The target was U24-ctenitoxin-Pn1a, from the spider Phoneutria nigriventer: ARPKSDCEKHRESTEKTGTIMKLIPKCKENSDYEELQCYEDSKFCVCYDKKGHAASPISTKVKECGCYLKQKERKDSGRESAIIPQCEEDGKWAKKQLWEFNKSCWCVDEKGEQVGKIHHDCDSLKCE

The starting design was a 64-residue helical minibinder: SREELVRVLDEISQDIRRQARNVVRALRRYRNGSPDAKRELRFLVRDLPQIFSFFVARVKEALQ

The predicted pose of the binder on its target:
Amino acid sequence: ARPKSDCEKHRESTEKTGTIMKLIPKCKENSDYEELQCYEDSKFCVCYDKKGHAASPISTKVKECGCYLKQKERKDSGRESAIIPQCEEDGKWAKKQLWEFNKSCWCVDEKGEQVGKIHHDCDSLKCE
Amino acid sequence: SREELVRVLDEISQDIRRQARNVVRALRRYRNGSPDAKRELRFLVRDLPQIFSFFVARVKEALQ
């Protein structure tokens, strides 16, 4: 039998404390933390990375985690030139992405992938 | 309701106090060499900021 994951141990610890209105961590079938973690009996949710660290605010607006998780991954890399994605409050990608390093911008699809070319007149760029 | 919100905030406040005491307790056990205390402390340290954030989020919602 495999050893319990960090998520499984975390869940057991939280359950034993009898915490109320708490986030009891949810674990995926592969034992990683579920990305979208929601408080029982409320509409508040937060995004967790694979280590169980928060990648988003706790909010009633958070509905998905893709952009928040990429944002945290890039911030955690420590690279000066890392592109830090801009996210909507619900966790979707902002349609227009900005990179302050070279003052460029582009449009993205729902998965955060570039659509069209890179622009440098960002105030005029409109994305669908 | 306002009464339900106050009750929820009071419960979160009590949980914050309980978890802070648990951190102190776990730290003492860790210093005394208990191997389980390090893991417990790691989870407690991770969880406590989230409980605070949840408390703040509920208060912010109430102020809208």

The site comprised one face of a target helix, bearing Asp6, Lys9, His10, Ser13 and Thr14, and several stretches of loop. One stretch ran from Thr17 to Leu23, while others supplied Tyr33, Tyr39, Phe44, Tyr48, Lys51 to Ala54, Ile58, Thr60 and Lys61. All structures and changes in binding were computed, and none was measured. Each candidate was made from the best design so far, the incumbent, and compared with it. The starting design could not be placed reliably on the target.

The A57L variant, altered in the binder's second helix, showed no predicted gain or loss in binding. Neither alanine nor the larger leucine gave a trustworthy complex, so there were no contacts to interpret, and the starting design stayed.

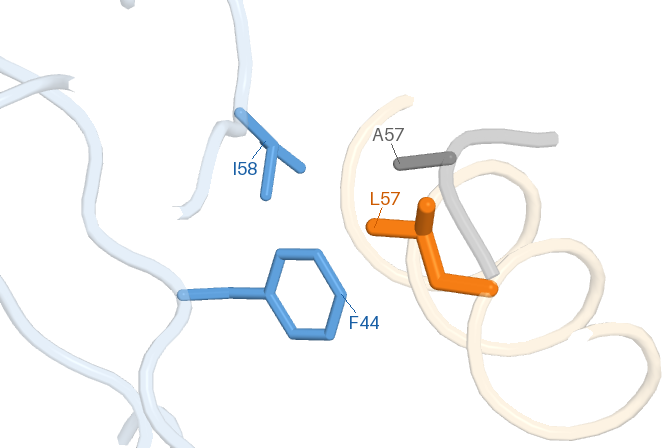
A57L near target Phe44 and Ile58, with the old side chain in gray, the new one in orange and target residues in blue. The close-ups each come from a single predicted structure, whose polar contacts are dashed; the description keeps to bonds found in a majority of the models.

Against the incumbent, Q19L/F54D likely lost on binding. It put a leucine in the first helix and traded an aromatic ring in the second for a carboxylate. Losing hydrophobic surface at 54 may have hurt, but the placement was uncertain and neither mutation was tested alone.

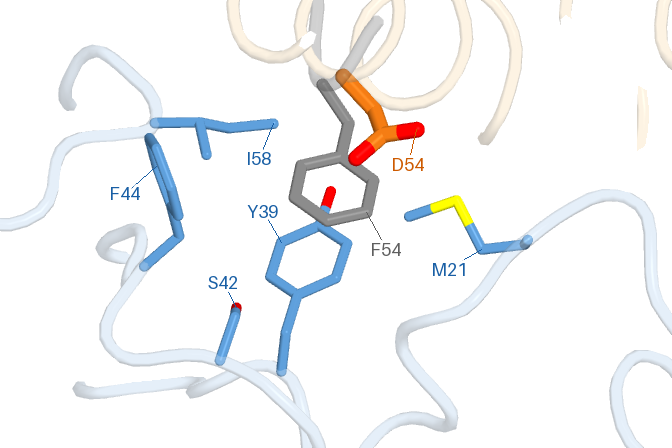
F54D with target Met21, Tyr39, Phe44 and Ile58.

With D47H/S53Q, the modelled association seemed to deteriorate. The pair removed a negative charge from the second helix and lengthened a small polar side chain farther along it. No dependable structure emerged to explain the loss.

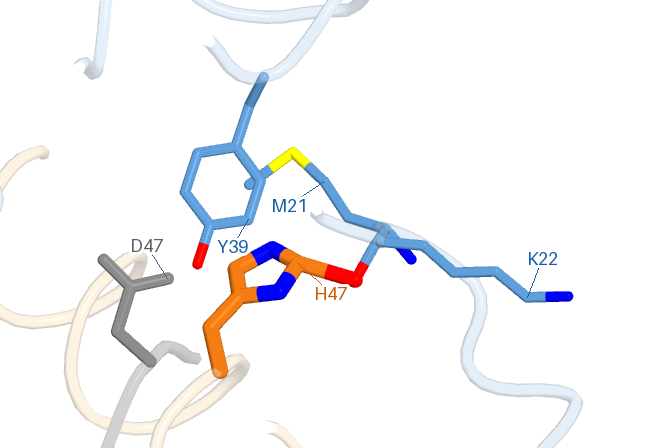
D47H near target Met21, Lys22 and Tyr39, with the old binder laid onto the new pose.

Upon D47H alone, the complex was predicted to form less readily. Replacing this aspartate was therefore enough to do harm without S53Q, although the binder's position remained too uncertain to show why.

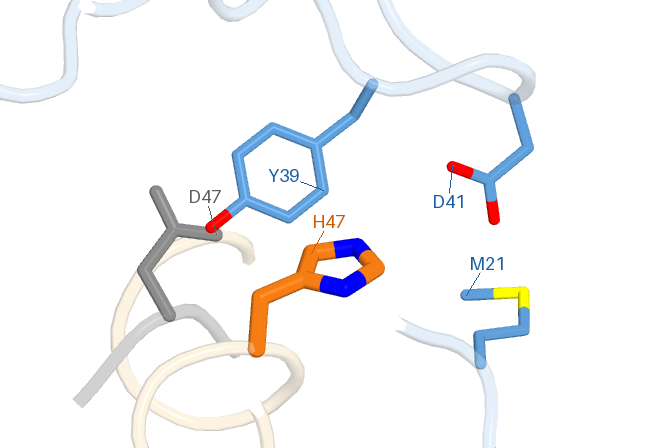
D47H near target Met21, Tyr39 and Asp41, with the old binder superposed on the new pose.

After R46E/E61I, computed affinity roughly held. Reversing one charge on the second helix and replacing another with a branched hydrophobe left the binding mode unresolved, and neither mutation was kept.

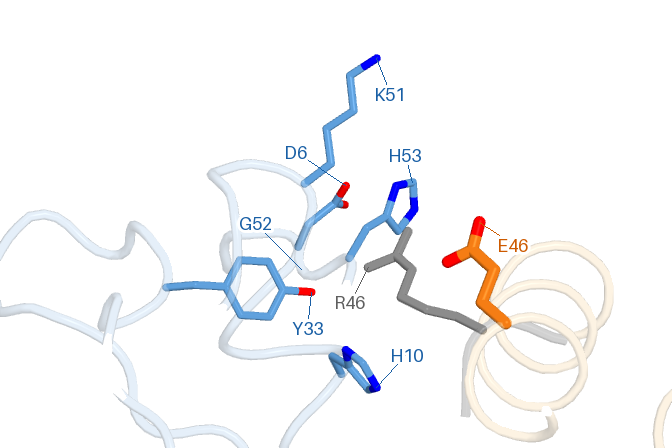
R46E with target Asp6, His10, Tyr33 and Lys51 to His53.

Binding-wise, the E11A/I51L variant was predicted to be slightly improved, and it became the incumbent. The binder now had a credible position, with Ala11 of its first helix against target Ile20 and Met21, whereas Leu51 made no consistent contact. A methyl group plausibly suited that greasy loop better than a carboxylate, but the gain could not be assigned to either mutation.

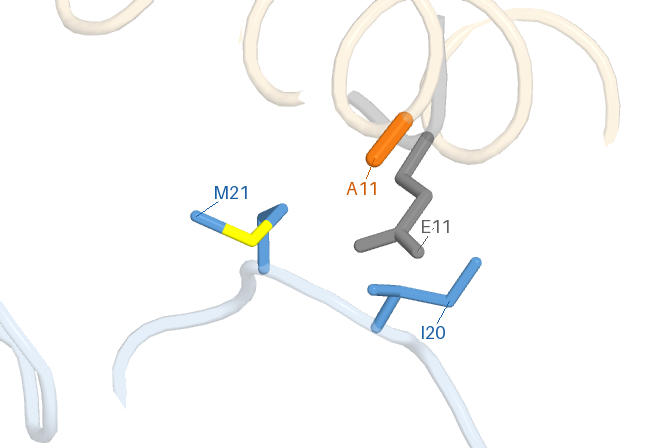
E11A beside target Ile20 and Met21.

The V8Y/A57F variant was one to drop, as it was expected to bind worse. Binder Val8 had only grazed target Met21, and Ala57 had rested against target Phe44. With aromatic rings at both positions, the defined binding mode disappeared. Crowding was a reasonable guess, though either ring could have been responsible.

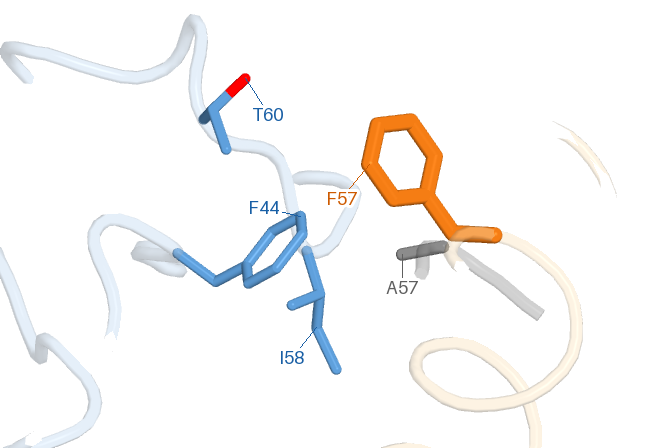
A57F with target Phe44, Ile58 and Thr60.

Against the incumbent, L44K/F54L likely won on binding, and both mutations were carried forward. Binder Leu44 had lacked a regular partner, whereas Lys44 hydrogen-bonded to target Ser13, as binder Glu40 now did too. At 54, leucine kept the phenylalanine's contacts with target Tyr39, Phe44 and Ile58 but gave up Met21, and binder Asp15 lost a hydrogen bond to target Thr19. The benefit could have come from the new polar attachment, from an easier fit among the target's rings, or from both.

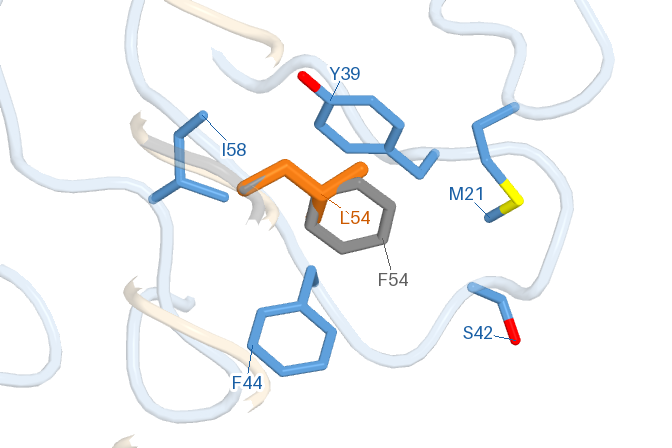
F54L among target Met21, Tyr39, Phe44 and Ile58.

With E40S/R58I, association seemed to weaken in the prediction. Binder Glu40 had hydrogen-bonded to target Ser13, and Arg58 had lain against target Phe44. Serine may have been too short to keep that bond, but this candidate could not be placed with confidence, so the cause stayed open.

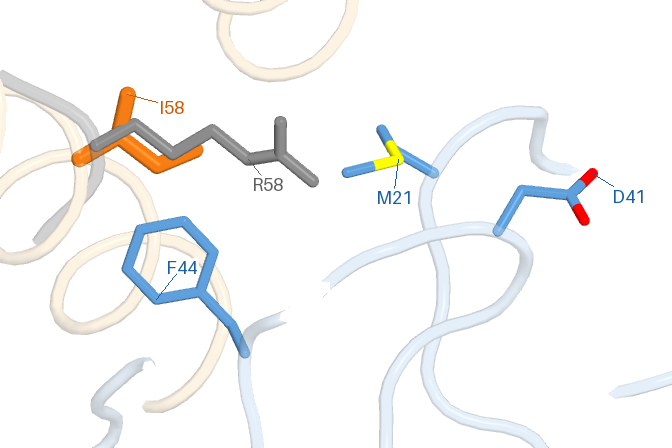
R58I near target Met21, Asp41 and Phe44.

Upon R58L, the modelled complex formed less readily. Leucine might seem a natural partner for target Phe44, which the arginine had touched, yet the binder again lost its defined position. The contacts did not explain why.

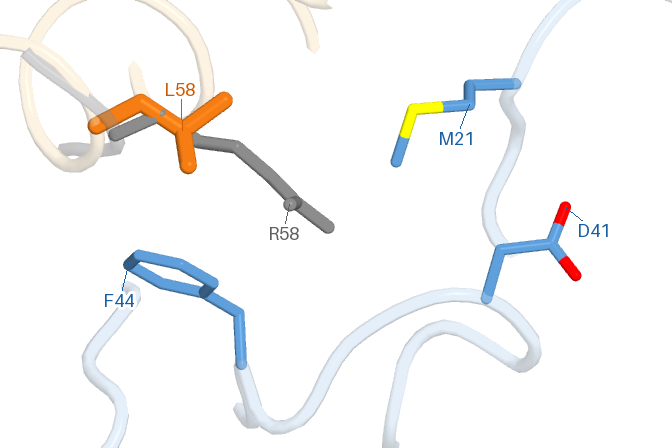
R58L near target Met21, Asp41 and Phe44.

As a result of Q50L, predicted affinity increased, giving a new incumbent. Binder Gln50 had touched and hydrogen-bonded to target Tyr48, while Leu50 settled against target Leu23 and Tyr39. Binder Leu51 also reached target Leu23, Ala57 met target Ile58, and Arg58 formed a salt bridge with the target's Glu40, although Leu54 left target Tyr39. Covering this hydrophobic patch was apparently worth more than the amide's hydrogen bond.

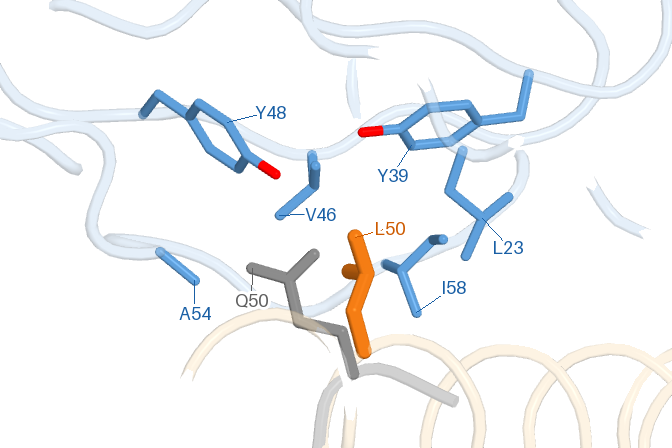
Q50L among target Leu23, Tyr39, Tyr48 and Ile58.

In computed binding, the K44L variant was impaired, so the lysine stayed. This reversion removed the hydrogen bonds from binder positions 44 and 40 to target Ser13, and binder Asp47 lost contacts with target His10 and Thr14. New interactions, including a salt bridge from binder Arg46 to target Asp6, did not compensate. Lysine thus mattered in its own right, probably by helping to seat the second helix against the target's helix.

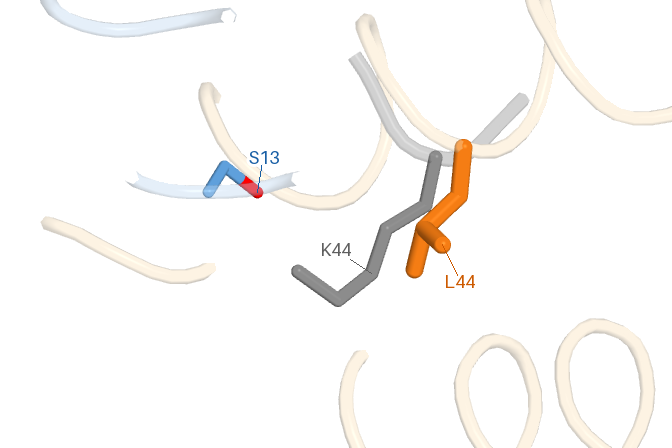
K44L opposite target Ser13.

Against the incumbent, R46I likely won on binding by a slight margin and was retained. Binder Arg46 had touched target His53 and hydrogen-bonded to target Tyr33 and the Lys51 backbone. Isoleucine instead nestled against target His10, Gly52 and His53. Binder Arg18 and Lys44 picked up target Thr17, while Ala57 parted from target Ile58 and Glu61 from target Phe44 and Thr60. That exchange of contacts may explain why the advantage was small.

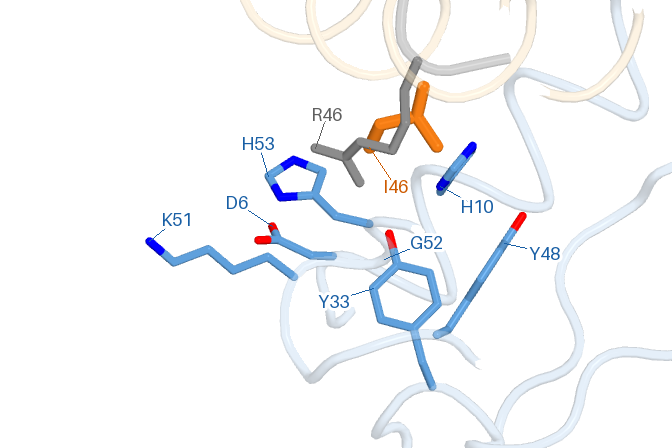
R46I with target His10, Tyr33 and Lys51 to His53.

With D47H, now made in a binder whose position was defined, predicted association deteriorated sharply. Binder Asp47 had hydrogen-bonded to target His10 and Thr14, whereas histidine made neither bond and lay against target Leu23. Binder Asp15 regained its bond to target Thr19, and Arg18 lost target Thr17. A compact carboxylate can accept hydrogen bonds from neighbouring helical turns, a job the bulkier ring apparently could not do. This was consistent with both earlier losses involving D47H.

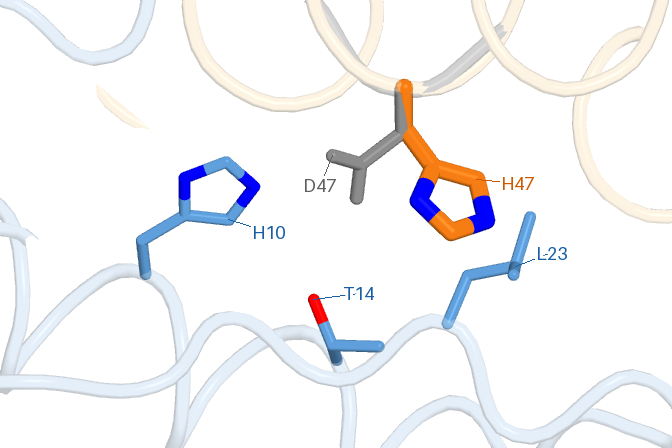
D47H with target His10, Thr14 and Leu23.

Upon R18Q/R58V, the complex was predicted to form more readily, and this candidate took over. Binder residue 18 shifted from target Thr17 to Thr19. Val58 kept the contact with target Phe44, shedding both the arginine's salt bridge to target Glu40 and its proximity to the like-charged target Lys43. Elsewhere, binder Phe43 reached target Asp6, Ser53 met target Ile58, and Lys44 bonded to target Ser13 in place of Thr17, while Ala11 and Gln14 left target Ile20. Charge relief alone was an unconvincing explanation, since leucine and isoleucine had also removed that charge in losing candidates. Valine's smaller size, the intervening mutations or Gln18 could each have made the difference.

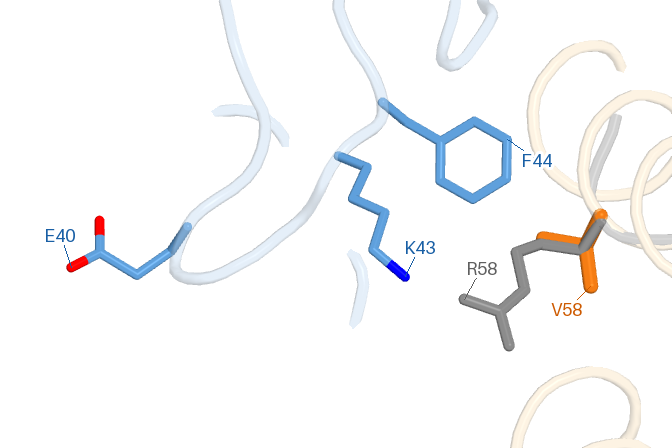
R58V near target Glu40, Lys43 and Phe44.

As a result of I46R, computed affinity decreased, and the incumbent stood. Arginine recovered its hydrogen bonds to target Tyr33 and the Lys51 backbone and added one to His53. However, the isoleucine's contact with target His10 went, and binder Leu51 lost target Met21. The swap favored isoleucine in both directions, suggesting that these hydrogen bonds did not repay the cost of stripping water from a charged group.

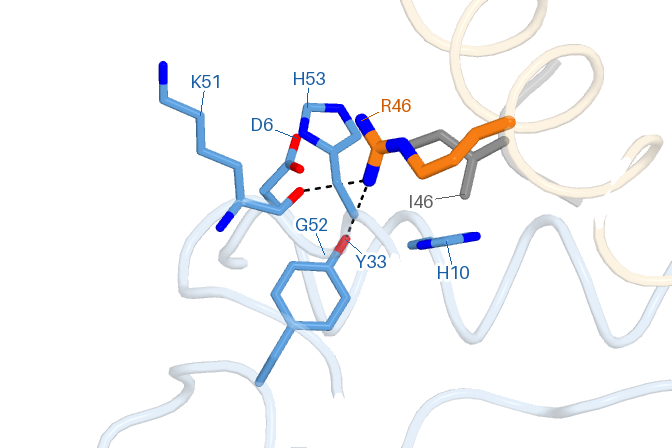
I46R with target His10, Tyr33 and Lys51 to His53.

The best design overall carried E11A/R18Q/L44K/R46I/Q50L/I51L/F54L/R58V, had a confidently modelled interface, and was predicted to bind far better than the start: SREELVRVLDAISQDIRQQARNVVRALRRYRNGSPDAKRELRFKVIDLPLLFSLFVAVVKEALQ

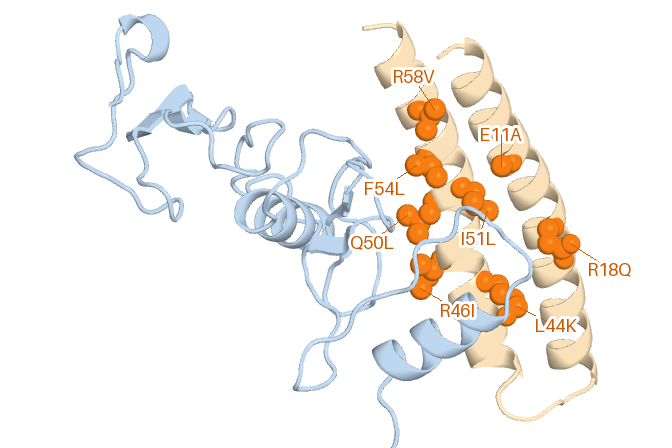
The final complex, with the target in pale blue, the binder in pale orange and side chains that differ from the start as orange spheres.

Taken together, the predictions favored a binder whose second helix offered polar groups to the target's helix and aliphatic ones to its loops. On the polar side, the best-supported choices were Asp47, bonded to target His10 and Thr14, and Lys44, which shared target Ser13 with binder Glu40. Beside them, binder Phe43 lay along the target helix and Ile46 covered target His10 and His53. Farther on, leucines at binder positions 50, 51 and 54 covered the patch formed by target Met21, Leu23, Tyr39, Phe44, Tyr48 and Ile58, with the small Ala57 and Val58 against Phe44. Among the mutations kept there, only Q50L was tested alone. The first helix added Ile12, Asp15 and Gln18 along target Thr19 to Met21, with the aspartate bonding to the backbone. The predictions argued against histidine at binder position 47 above all, and against leucine at 44, arginine at 46 and glutamine at 50. More tentatively, they disfavored leucine at 58, aromatic rings at 8 and 57 together, and the pairs that put aspartate at 54 or serine at 40.